The target is a DUF5675 domain-containing protein.

Target sequence: MVLEIVRFKEIDDMTLGRFVLRDGEREVLKGYTCEPAGPDTTQSGMDRRIPQGQYQIAWHESSKFRARLPLLYNEQVPKSRCILIHAGNTGSNTEGCVLLGSSLGTHGVKDSRAALSALLATVKGQEFIVKIKNEIER

Starting binder sequence: DEEEEFLEELFGKYFEEAEDEEDLNDLLNVLAMHDSKLARRIDKKLKRAWKRGGGRLSRKEKKKFARVFVDFFKNLLKNQ

Structure prediction before any mutation:
């Protein structure tokens, strides 16, 4: 399965996107994302979004969120950045993590717990690919 | 089986941690994206149970409603 994220807007200190989870050519889930604002960066401690591109996932046991969550990594963004997909409605102050929601809210996304639960329920602990593309208009 | 146990734990936890009607609506909104007819039916039953319980669900009701989502997601990819 492939989780495709298209970032479409930067507002305040956040980046908004759309996601689609695909199984082959089938769209099995869709919704919205929220991340910190750009520019894209590989550096930790900047509270900025990770670079567009393709990511692998590793399953990470998070005591903070009391859940087993997808951790994104690739050649440019090591696992040590600890970039998780996790629940939350506002994309700022996440150290570059990716939030999911079923709809957009005033300050990010809405229904983040439910959207994350749907992703976890669909992938069922299996590995998947994340693809992120910037389509933010100036 | 192991998939079912995973889903039961996931949605069991969701309903145990639900604090208000909006948490329930959020999950129903996800369901509605895939099966609006089922979502409407479950919405009626869930909100009736929530109001009857004075803003909460009984332990039996939590398990009953969690089962709906377990069954839905267990079969999501199989009906493709």
């Amino acid at each position: 399965m492939v989780l495709e994220i298209v970032r479409f807007k930067e507002i305040d200190d956040m980046t908004l996107g759309r996601f689609v989870l695909r199984d082959g050519e089938r769209e099995v889930l869709k919704g919205y994302t929220c991340e910190p604002a750009g520019p894209d960066t590989t550096q930790s401690g900047m509270d900025r979004r990770i670079p567009q591109g393709q990511y692998q996932i590793a399953w990470h046991e998070s005591s903070k969120f009391r859940a087993r969550l997808p951790l994104l990594y690739n050649e440019q963004v090591p696992k040590s950045r600890c970039i998780l997909i996790h629940a939350g409605n506002t994309g700022s102050n996440t150290e570059g993590c990716v939030l999911l929601g079923s709809s957009l809210g005033t300050h990010g996304v809405k229904d983040s717990r439910a959207a994350l639960s749907a992703l976890l329920a669909t992938v069922k602990g299996q590995e998947f690919i994340v693809k992120i593309k910037n389509e933010i208009e100036r | 089986d192991e998939e079912e146990e995973f889903l039961e734990e996931l949605f069991g936890k969701y309903f145990e941690e639900a604090e208000d009607e909006e948490d329930l609506n959020d999950l129903l909104n996800v369901l509605a994206m895939h099966d609006s007819k089922l979502a409407r039916r479950i919405d009626k039953k869930l909100k009736r149970a929530w109001k009857r319980g004075g803003g909460r669900l009984s332990r039996k009701e939590k398990k009953k409603f969690a089962r709906v989502f377990v069954d839905f997601f267990k079969n999501l990819l199989k009906n493709q």

All structures and effects described here come from computational prediction, and none has been measured.

Problem: Binder H34, in helix 2, rests against target L29. What does H34->F do?

Solution: Predicted binding is improved, and F34 is carried forward. It still touches target L29, and a nonpolar ring probably suits that leucine better than polar histidine does. Elsewhere, binder F6 gains contacts with target W59, R68 and G125, while contacts with target A114 and K30 drop away.

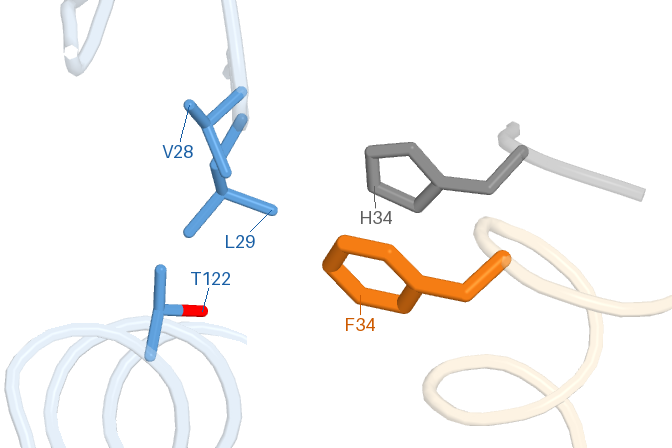
H34->F is shown beside target V28, L29 and T122, with the old side chain gray, the new one orange and target residues blue. In every panel, a dashed line is a polar contact in that particular model; only those that persist from model to model count as bonds in the text.

Problem: In helix 1 of the best design so far, E17 forms salt bridges with target R66 and R113. How does E17->K fare?

Solution: Predicted affinity falls sharply, so E17 stays. No reliable binding arrangement emerges. The likely cause is the reversed charge, which replaces attraction to two arginines with repulsion.

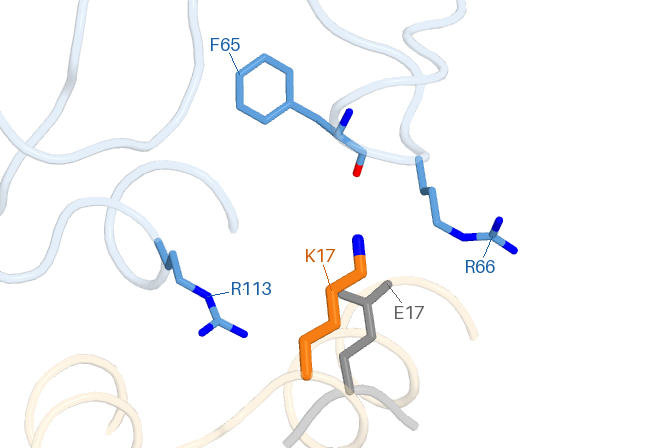
E17->K is shown with target F65, R66 and R113.

Problem: Binder L10 touches target L120 and A121, binder Y14 touches target R113, and binder F34 touches target L29. What follows from L10->N, Y14->L and F34->Y together?

Solution: The design is predicted to bind far more weakly and is dropped. Its placement on the target is uncertain. Polar asparagine may fit poorly against a leucine and an alanine, but the three mutations cannot be judged separately.

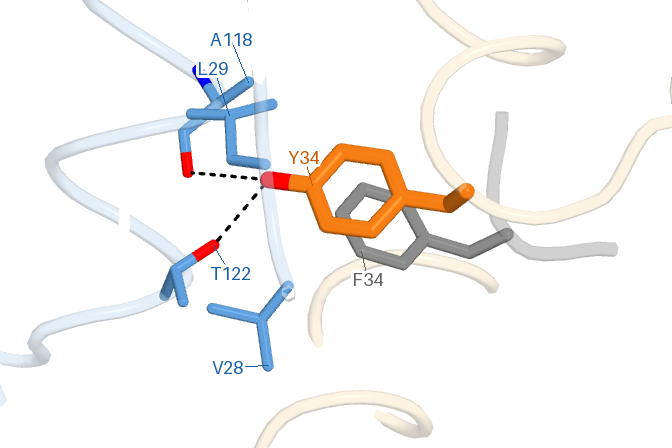
F34->Y is shown with target V28, L29, A118 and T122.

Problem: Binder Y14, in helix 1, lies against target R113. What happens with Y14->M alone?

Solution: Predicted affinity rises, and this becomes the best design so far. M14 contacts target S117, and binder M33 and F34 both reach target A118. The salt bridges from binder E9 to target R68 and binder E17 to target R113 are lost, as is a like-charge approach of binder D26 to target D111. A slim, flexible side chain may let the binder settle better against the target's helix.

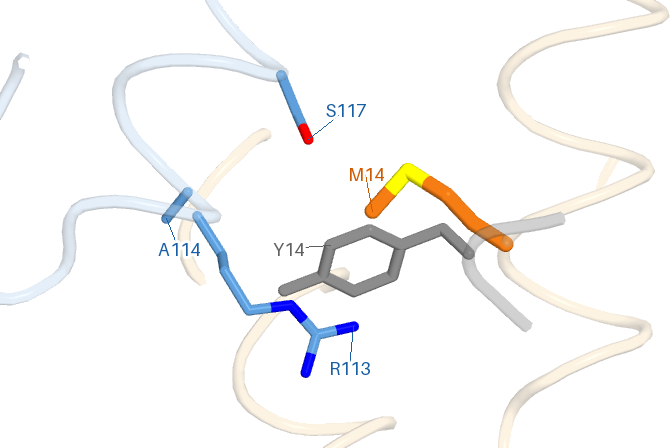
Y14->M is shown with target R113, A114 and S117.

Problem: Binder K13, in helix 1, hydrogen-bonds to the backbone of target R66. What is the effect of K13->Y?

Solution: Predicted binding is reduced, and K13 remains. The tyrosine lies against target F65 and R66, but in this design those contacts apparently do not make up for the lost hydrogen bond.

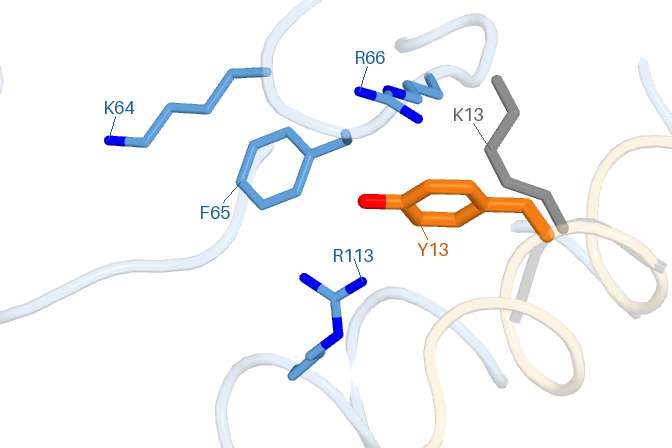
K13->Y is shown with target K64, F65, R66 and R113.

Problem: Binder F6, in helix 1, sits among target W59, R68, L120, K124 and G125. Binder L77, in the end loop, touches target D23, R26 and V28. How do F6->I and L77->F fare as a pair?

Solution: Predicted affinity is lower, and neither is kept. I6 retains only target K124, while F77 retains target R26 and V28. Binder E3 gains a hydrogen bond to target Q126. Isoleucine probably cannot fill the space that the ring occupied, although F77 may also contribute to the decline.

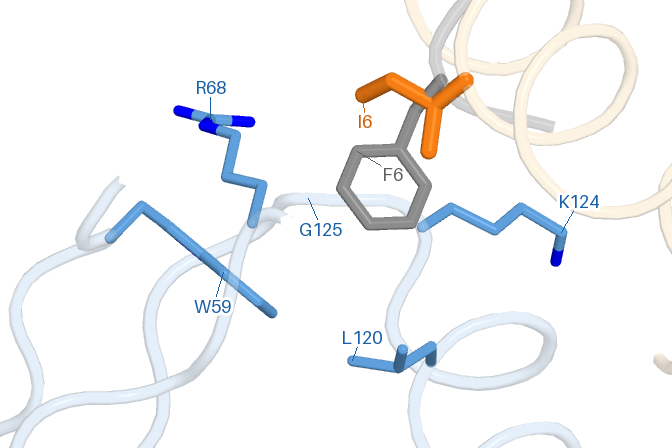
F6->I is shown with target W59, R68, L120, K124 and G125.

Problem: Binder M14 rests on target S117. What does M14->I do?

Solution: The mutation is expected to hurt, so M14 stays. I14 only grazes target S117, binder M33 loses target A118, and like charges approach at binder K13 and target R66 and at binder D26 and target D111. The shorter, branched isoleucine seems to lack methionine's reach.

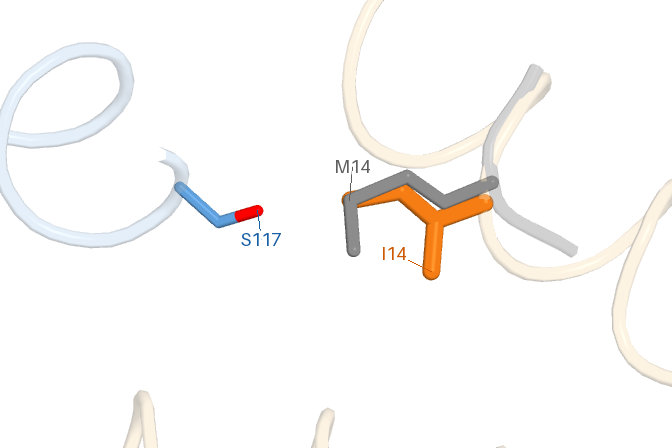
M14->I is shown with target S117.

Problem: Binder E17 and D26 form salt bridges with target R66 and R113, respectively, and binder M33 touches target L29, A115 and A118. What results from combining E17->D, D26->V and M33->F?

Solution: This design is predicted to bind more tightly, and all three mutations are carried forward. D17 preserves the bridge to target R66. In helix 2, V26 trades its bridge for close contact with target R113 and A114, and F33 adds target S102 and A114 to the methionine's partners. Broader nonpolar coverage is a plausible reason, though no single mutation can be credited.

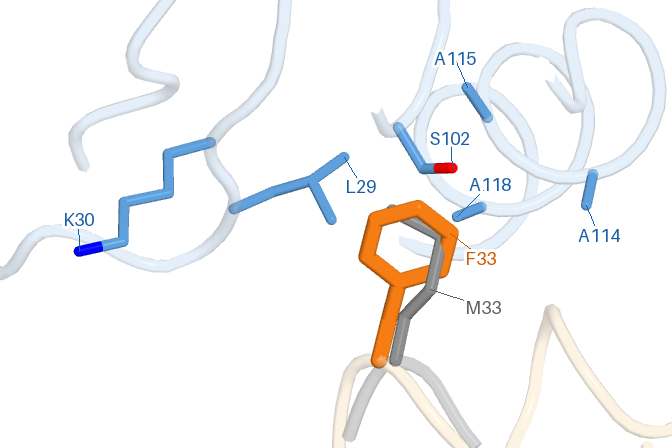
M33->F is shown with target L29, K30, S102, A114, A115 and A118.

Problem: In helix 1, binder L7 contacts target A121 and K124, and binder E9 just brushes target R68. What happens with L7->M and E9->Y?

Solution: Predicted binding is greatly reduced, and both are discarded. The binder has no well-defined position on the target. Disturbing the leucine's fit or removing an acid near an arginine could each be responsible.

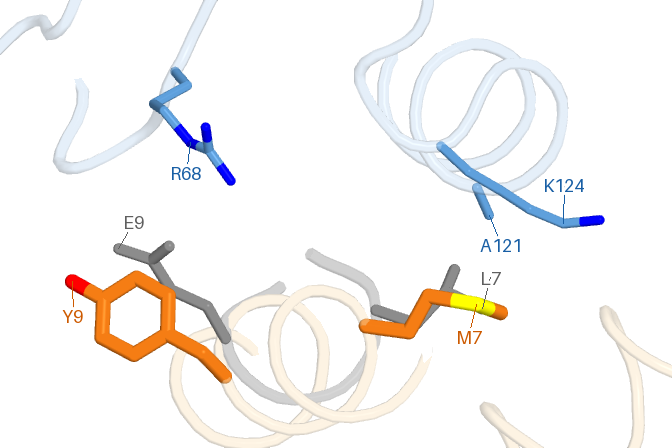
L7->M and E9->Y are overlaid on the earlier design's pose, with target R68, A121 and K124.

Problem: Binder L7 lies against target A121 and K124. How does L7->I fare by itself?

Solution: Predicted affinity is much lower, so L7 is retained. I7 keeps target K124 but loses A121. The two side chains are equal in size and similarly nonpolar, which suggests that shape matters here: isoleucine branches closer to the backbone.

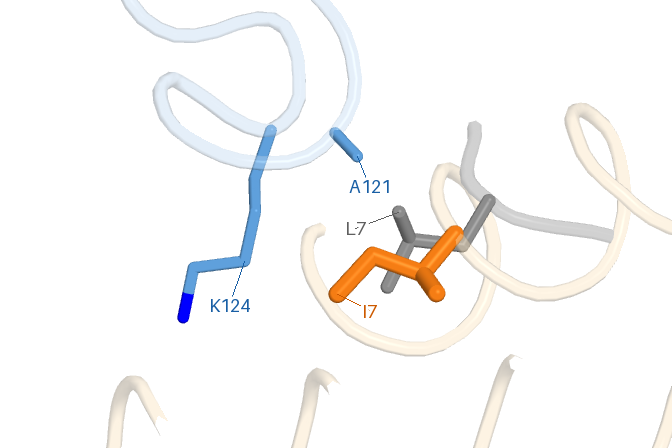
L7->I is shown with target A121 and K124.

Problem: Binder F6 contacts target W59, R68, L120, K124 and G125. What is the effect of F6->L?

Solution: Predicted affinity falls, and F6 stays. L6 makes only faint contact with target K124 and G125, and binder E3 loses target Q126. As with isoleucine, nonpolar character appears insufficient without the ring's size and flat face.

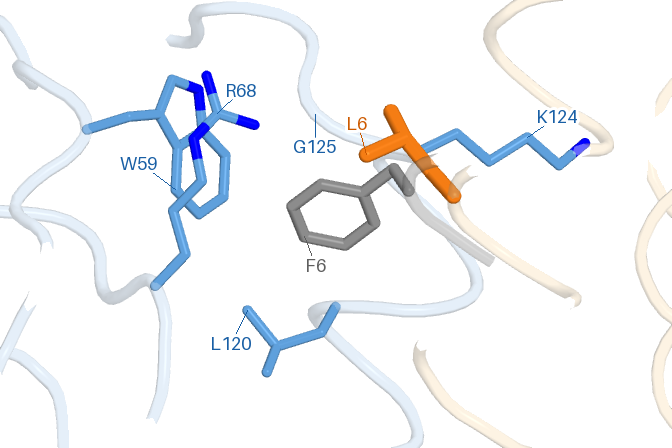
F6->L is shown with target W59, R68, L120, K124 and G125.

Problem: Binder E3, in helix 1, touches target K124 and Q126. Binder K74, in helix 4, grazes target K124, and binder L77 meets target V28. What do E3->Y, K74->Y and L77->A do together?

Solution: They are expected to hurt badly, and none is adopted. No dependable model of the complex results. Losing an acid beside a lysine, adding two bulky rings or shrinking the leucine could all play a part.

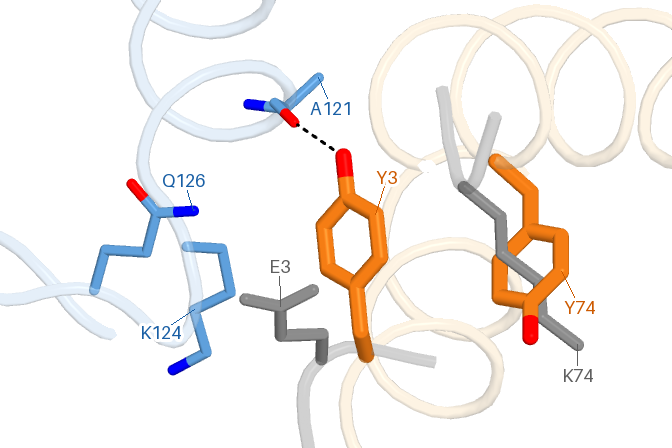
E3->Y and K74->Y are shown with target A121, K124 and Q126.

Problem: Binder V30, in helix 2, sits against target A114, S117 and A118. What follows from V30->Y?

Solution: The design is predicted to bind much more weakly, so V30 remains. The binder cannot be placed with confidence. Valine already lies close to these small side chains, probably leaving no room for a tyrosine.

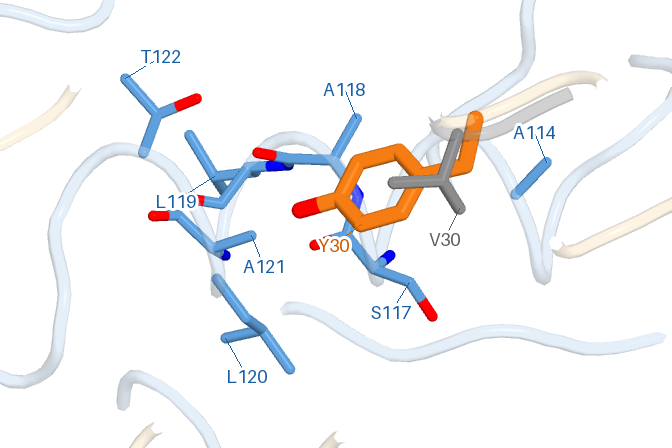
V30->Y is overlaid on the earlier design's pose, with target residues including A114, S117, A118 and A121.

Problem: Binder L7 touches target A121 and K124, and binder L77 touches target V28. Binder F73, in helix 4, contacts target A121 and makes a backbone hydrogen bond to target K124. How do L7->F, F73->I and L77->M fare?

Solution: Predicted affinity drops steeply, and the set is rejected. The binding arrangement is uncertain. All three positions stay nonpolar, so altered shape around target A121 is a reasonable suspect, though the individual effects are unknown.

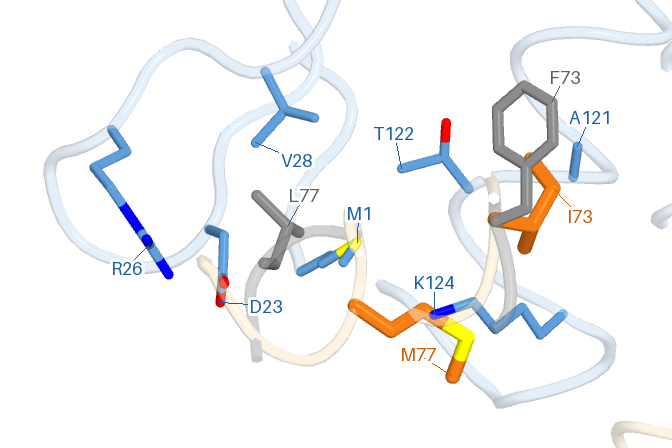
L77->M and F73->I are overlaid on the earlier design's pose, with target residues including V28, A121 and K124.

Problem: Binder F6 nestles among target W59, R68, L120, K124 and G125, while binder D17 forms a salt bridge with target R66. What happens with F6->E and D17->E?

Solution: Predicted binding is strongly reduced, and both are set aside. The binder shifts on the target. E6 forms a salt bridge with target R68 and keeps K124 and G125, but loses W59 and L120, while E17 scarcely reaches target R66. Since earlier designs tolerated E17, the missing ring is the likelier cause.

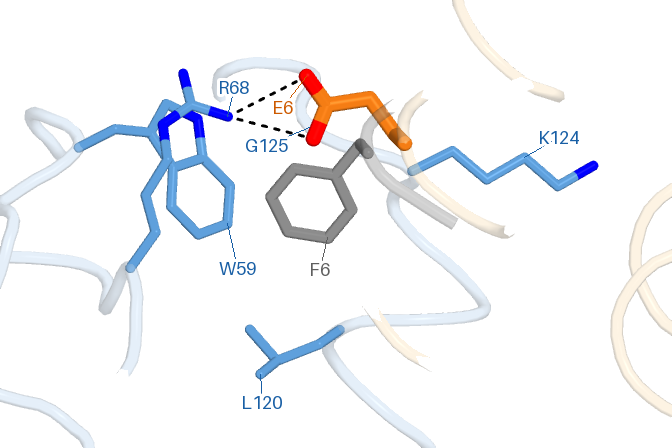
F6->E is shown with target W59, R68, L120, K124 and G125.

Problem: In the best design so far, K13 only brushes target R66, and N29, in the binder's helix 2, lightly touches target D111 and A114. What do K13->Y and N29->T do?

Solution: Predicted affinity is higher, and both are carried forward. Y13 lies against target R66, and T29 against target A114. K13->Y was unfavorable earlier, but here the lysine has no hydrogen bond to give up, which may make the exchange less costly. Threonine's methyl group may also suit the alanine. Because the surrounding binder has changed too, the gain cannot be assigned to either mutation.

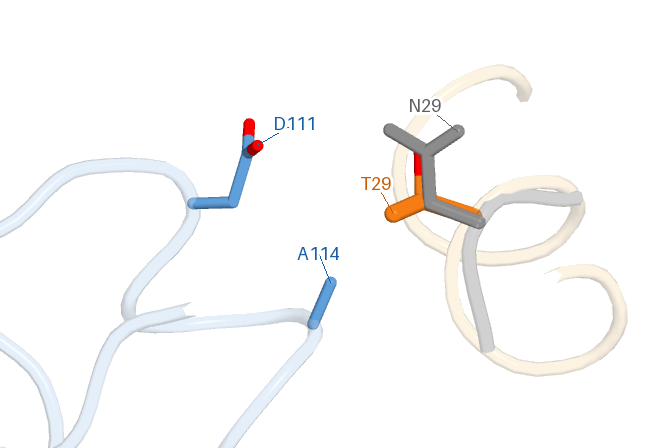
N29->T is shown with target D111 and A114.

Problem: Binder K44, in helix 3, has no lasting contact with the target. What is the effect of K44->R?

Solution: Predicted binding is essentially unchanged, and K44 stays. R44 makes no lasting contact either, as might be expected of a charge-preserving swap away from the interface.

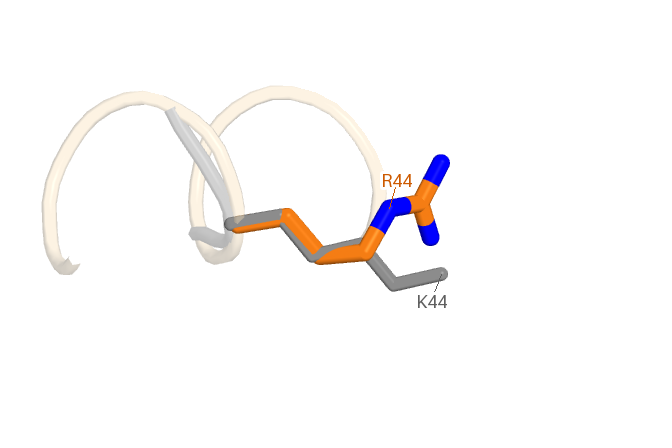
K44->R is shown, with no target residue near enough to be drawn.

Problem: Neither binder A18, in a loop, nor binder G53, in helix 3, makes steady contact with the target. How do A18->F and G53->N fare?

Solution: Predicted affinity is far lower, and neither is kept. No trustworthy placement is found. Interface contacts do not explain this, though enlarging two small residues might disturb the binder's own fold.

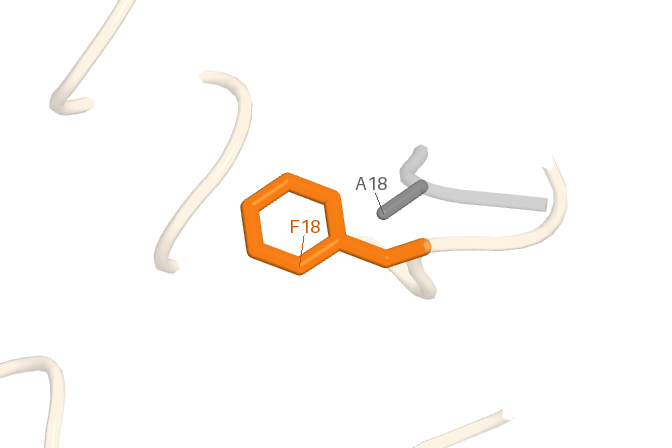
A18->F is overlaid on the earlier design's pose, with no target residue near enough to be drawn.

The best design overall carries K13->Y, Y14->M, E17->D, D26->V, N29->T, M33->F and H34->F. It is predicted to bind far more tightly than the starting design, and its interface is modelled with confidence.

Final binder sequence: DEEEEFLEELFGYMFEDAEDEEDLNVLLTVLAFFDSKLARRIDKKLKRAWKRGGGRLSRKEKKKFARVFVDFFKNLLKNQ

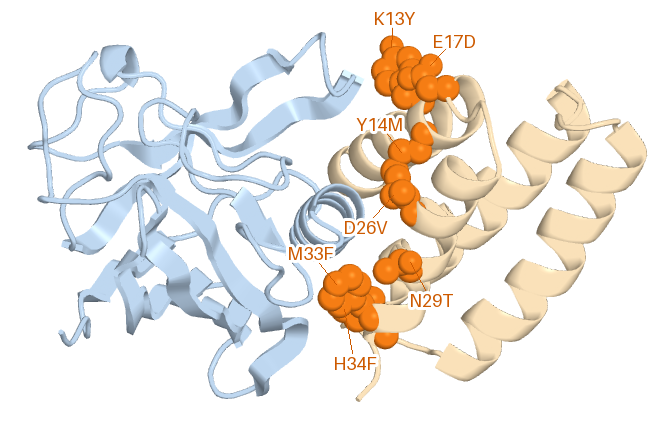
The final complex is shown with the target pale blue, the binder pale orange and the side chains that differ from the start as orange spheres.

The predictions favor a binder that covers the target's helix from R113 to A121 with closely fitted, mostly nonpolar side chains. On binder helix 1, they favor phenylalanine at 6 for the site around target W59 and L120, leucine at 7 against target A121, and methionine at 14 reaching target S117. Binder L10, F11 and F73 complete the cover over target A121. On binder helix 2, they favor compact valine at 30 and phenylalanine at 34 beside target L29 and A118. Binder V26, T29, F33 and Y13 belong to the best design, but each is supported only in combination. Binder position 17 suits an acid facing target R66.

The predictions argue against a positive charge at binder position 17, a bulky ring at 30, isoleucine at 7 or 14, and loss of the ring at 6. They also favor caution in enlarging small binder residues, even those that lie off the interface.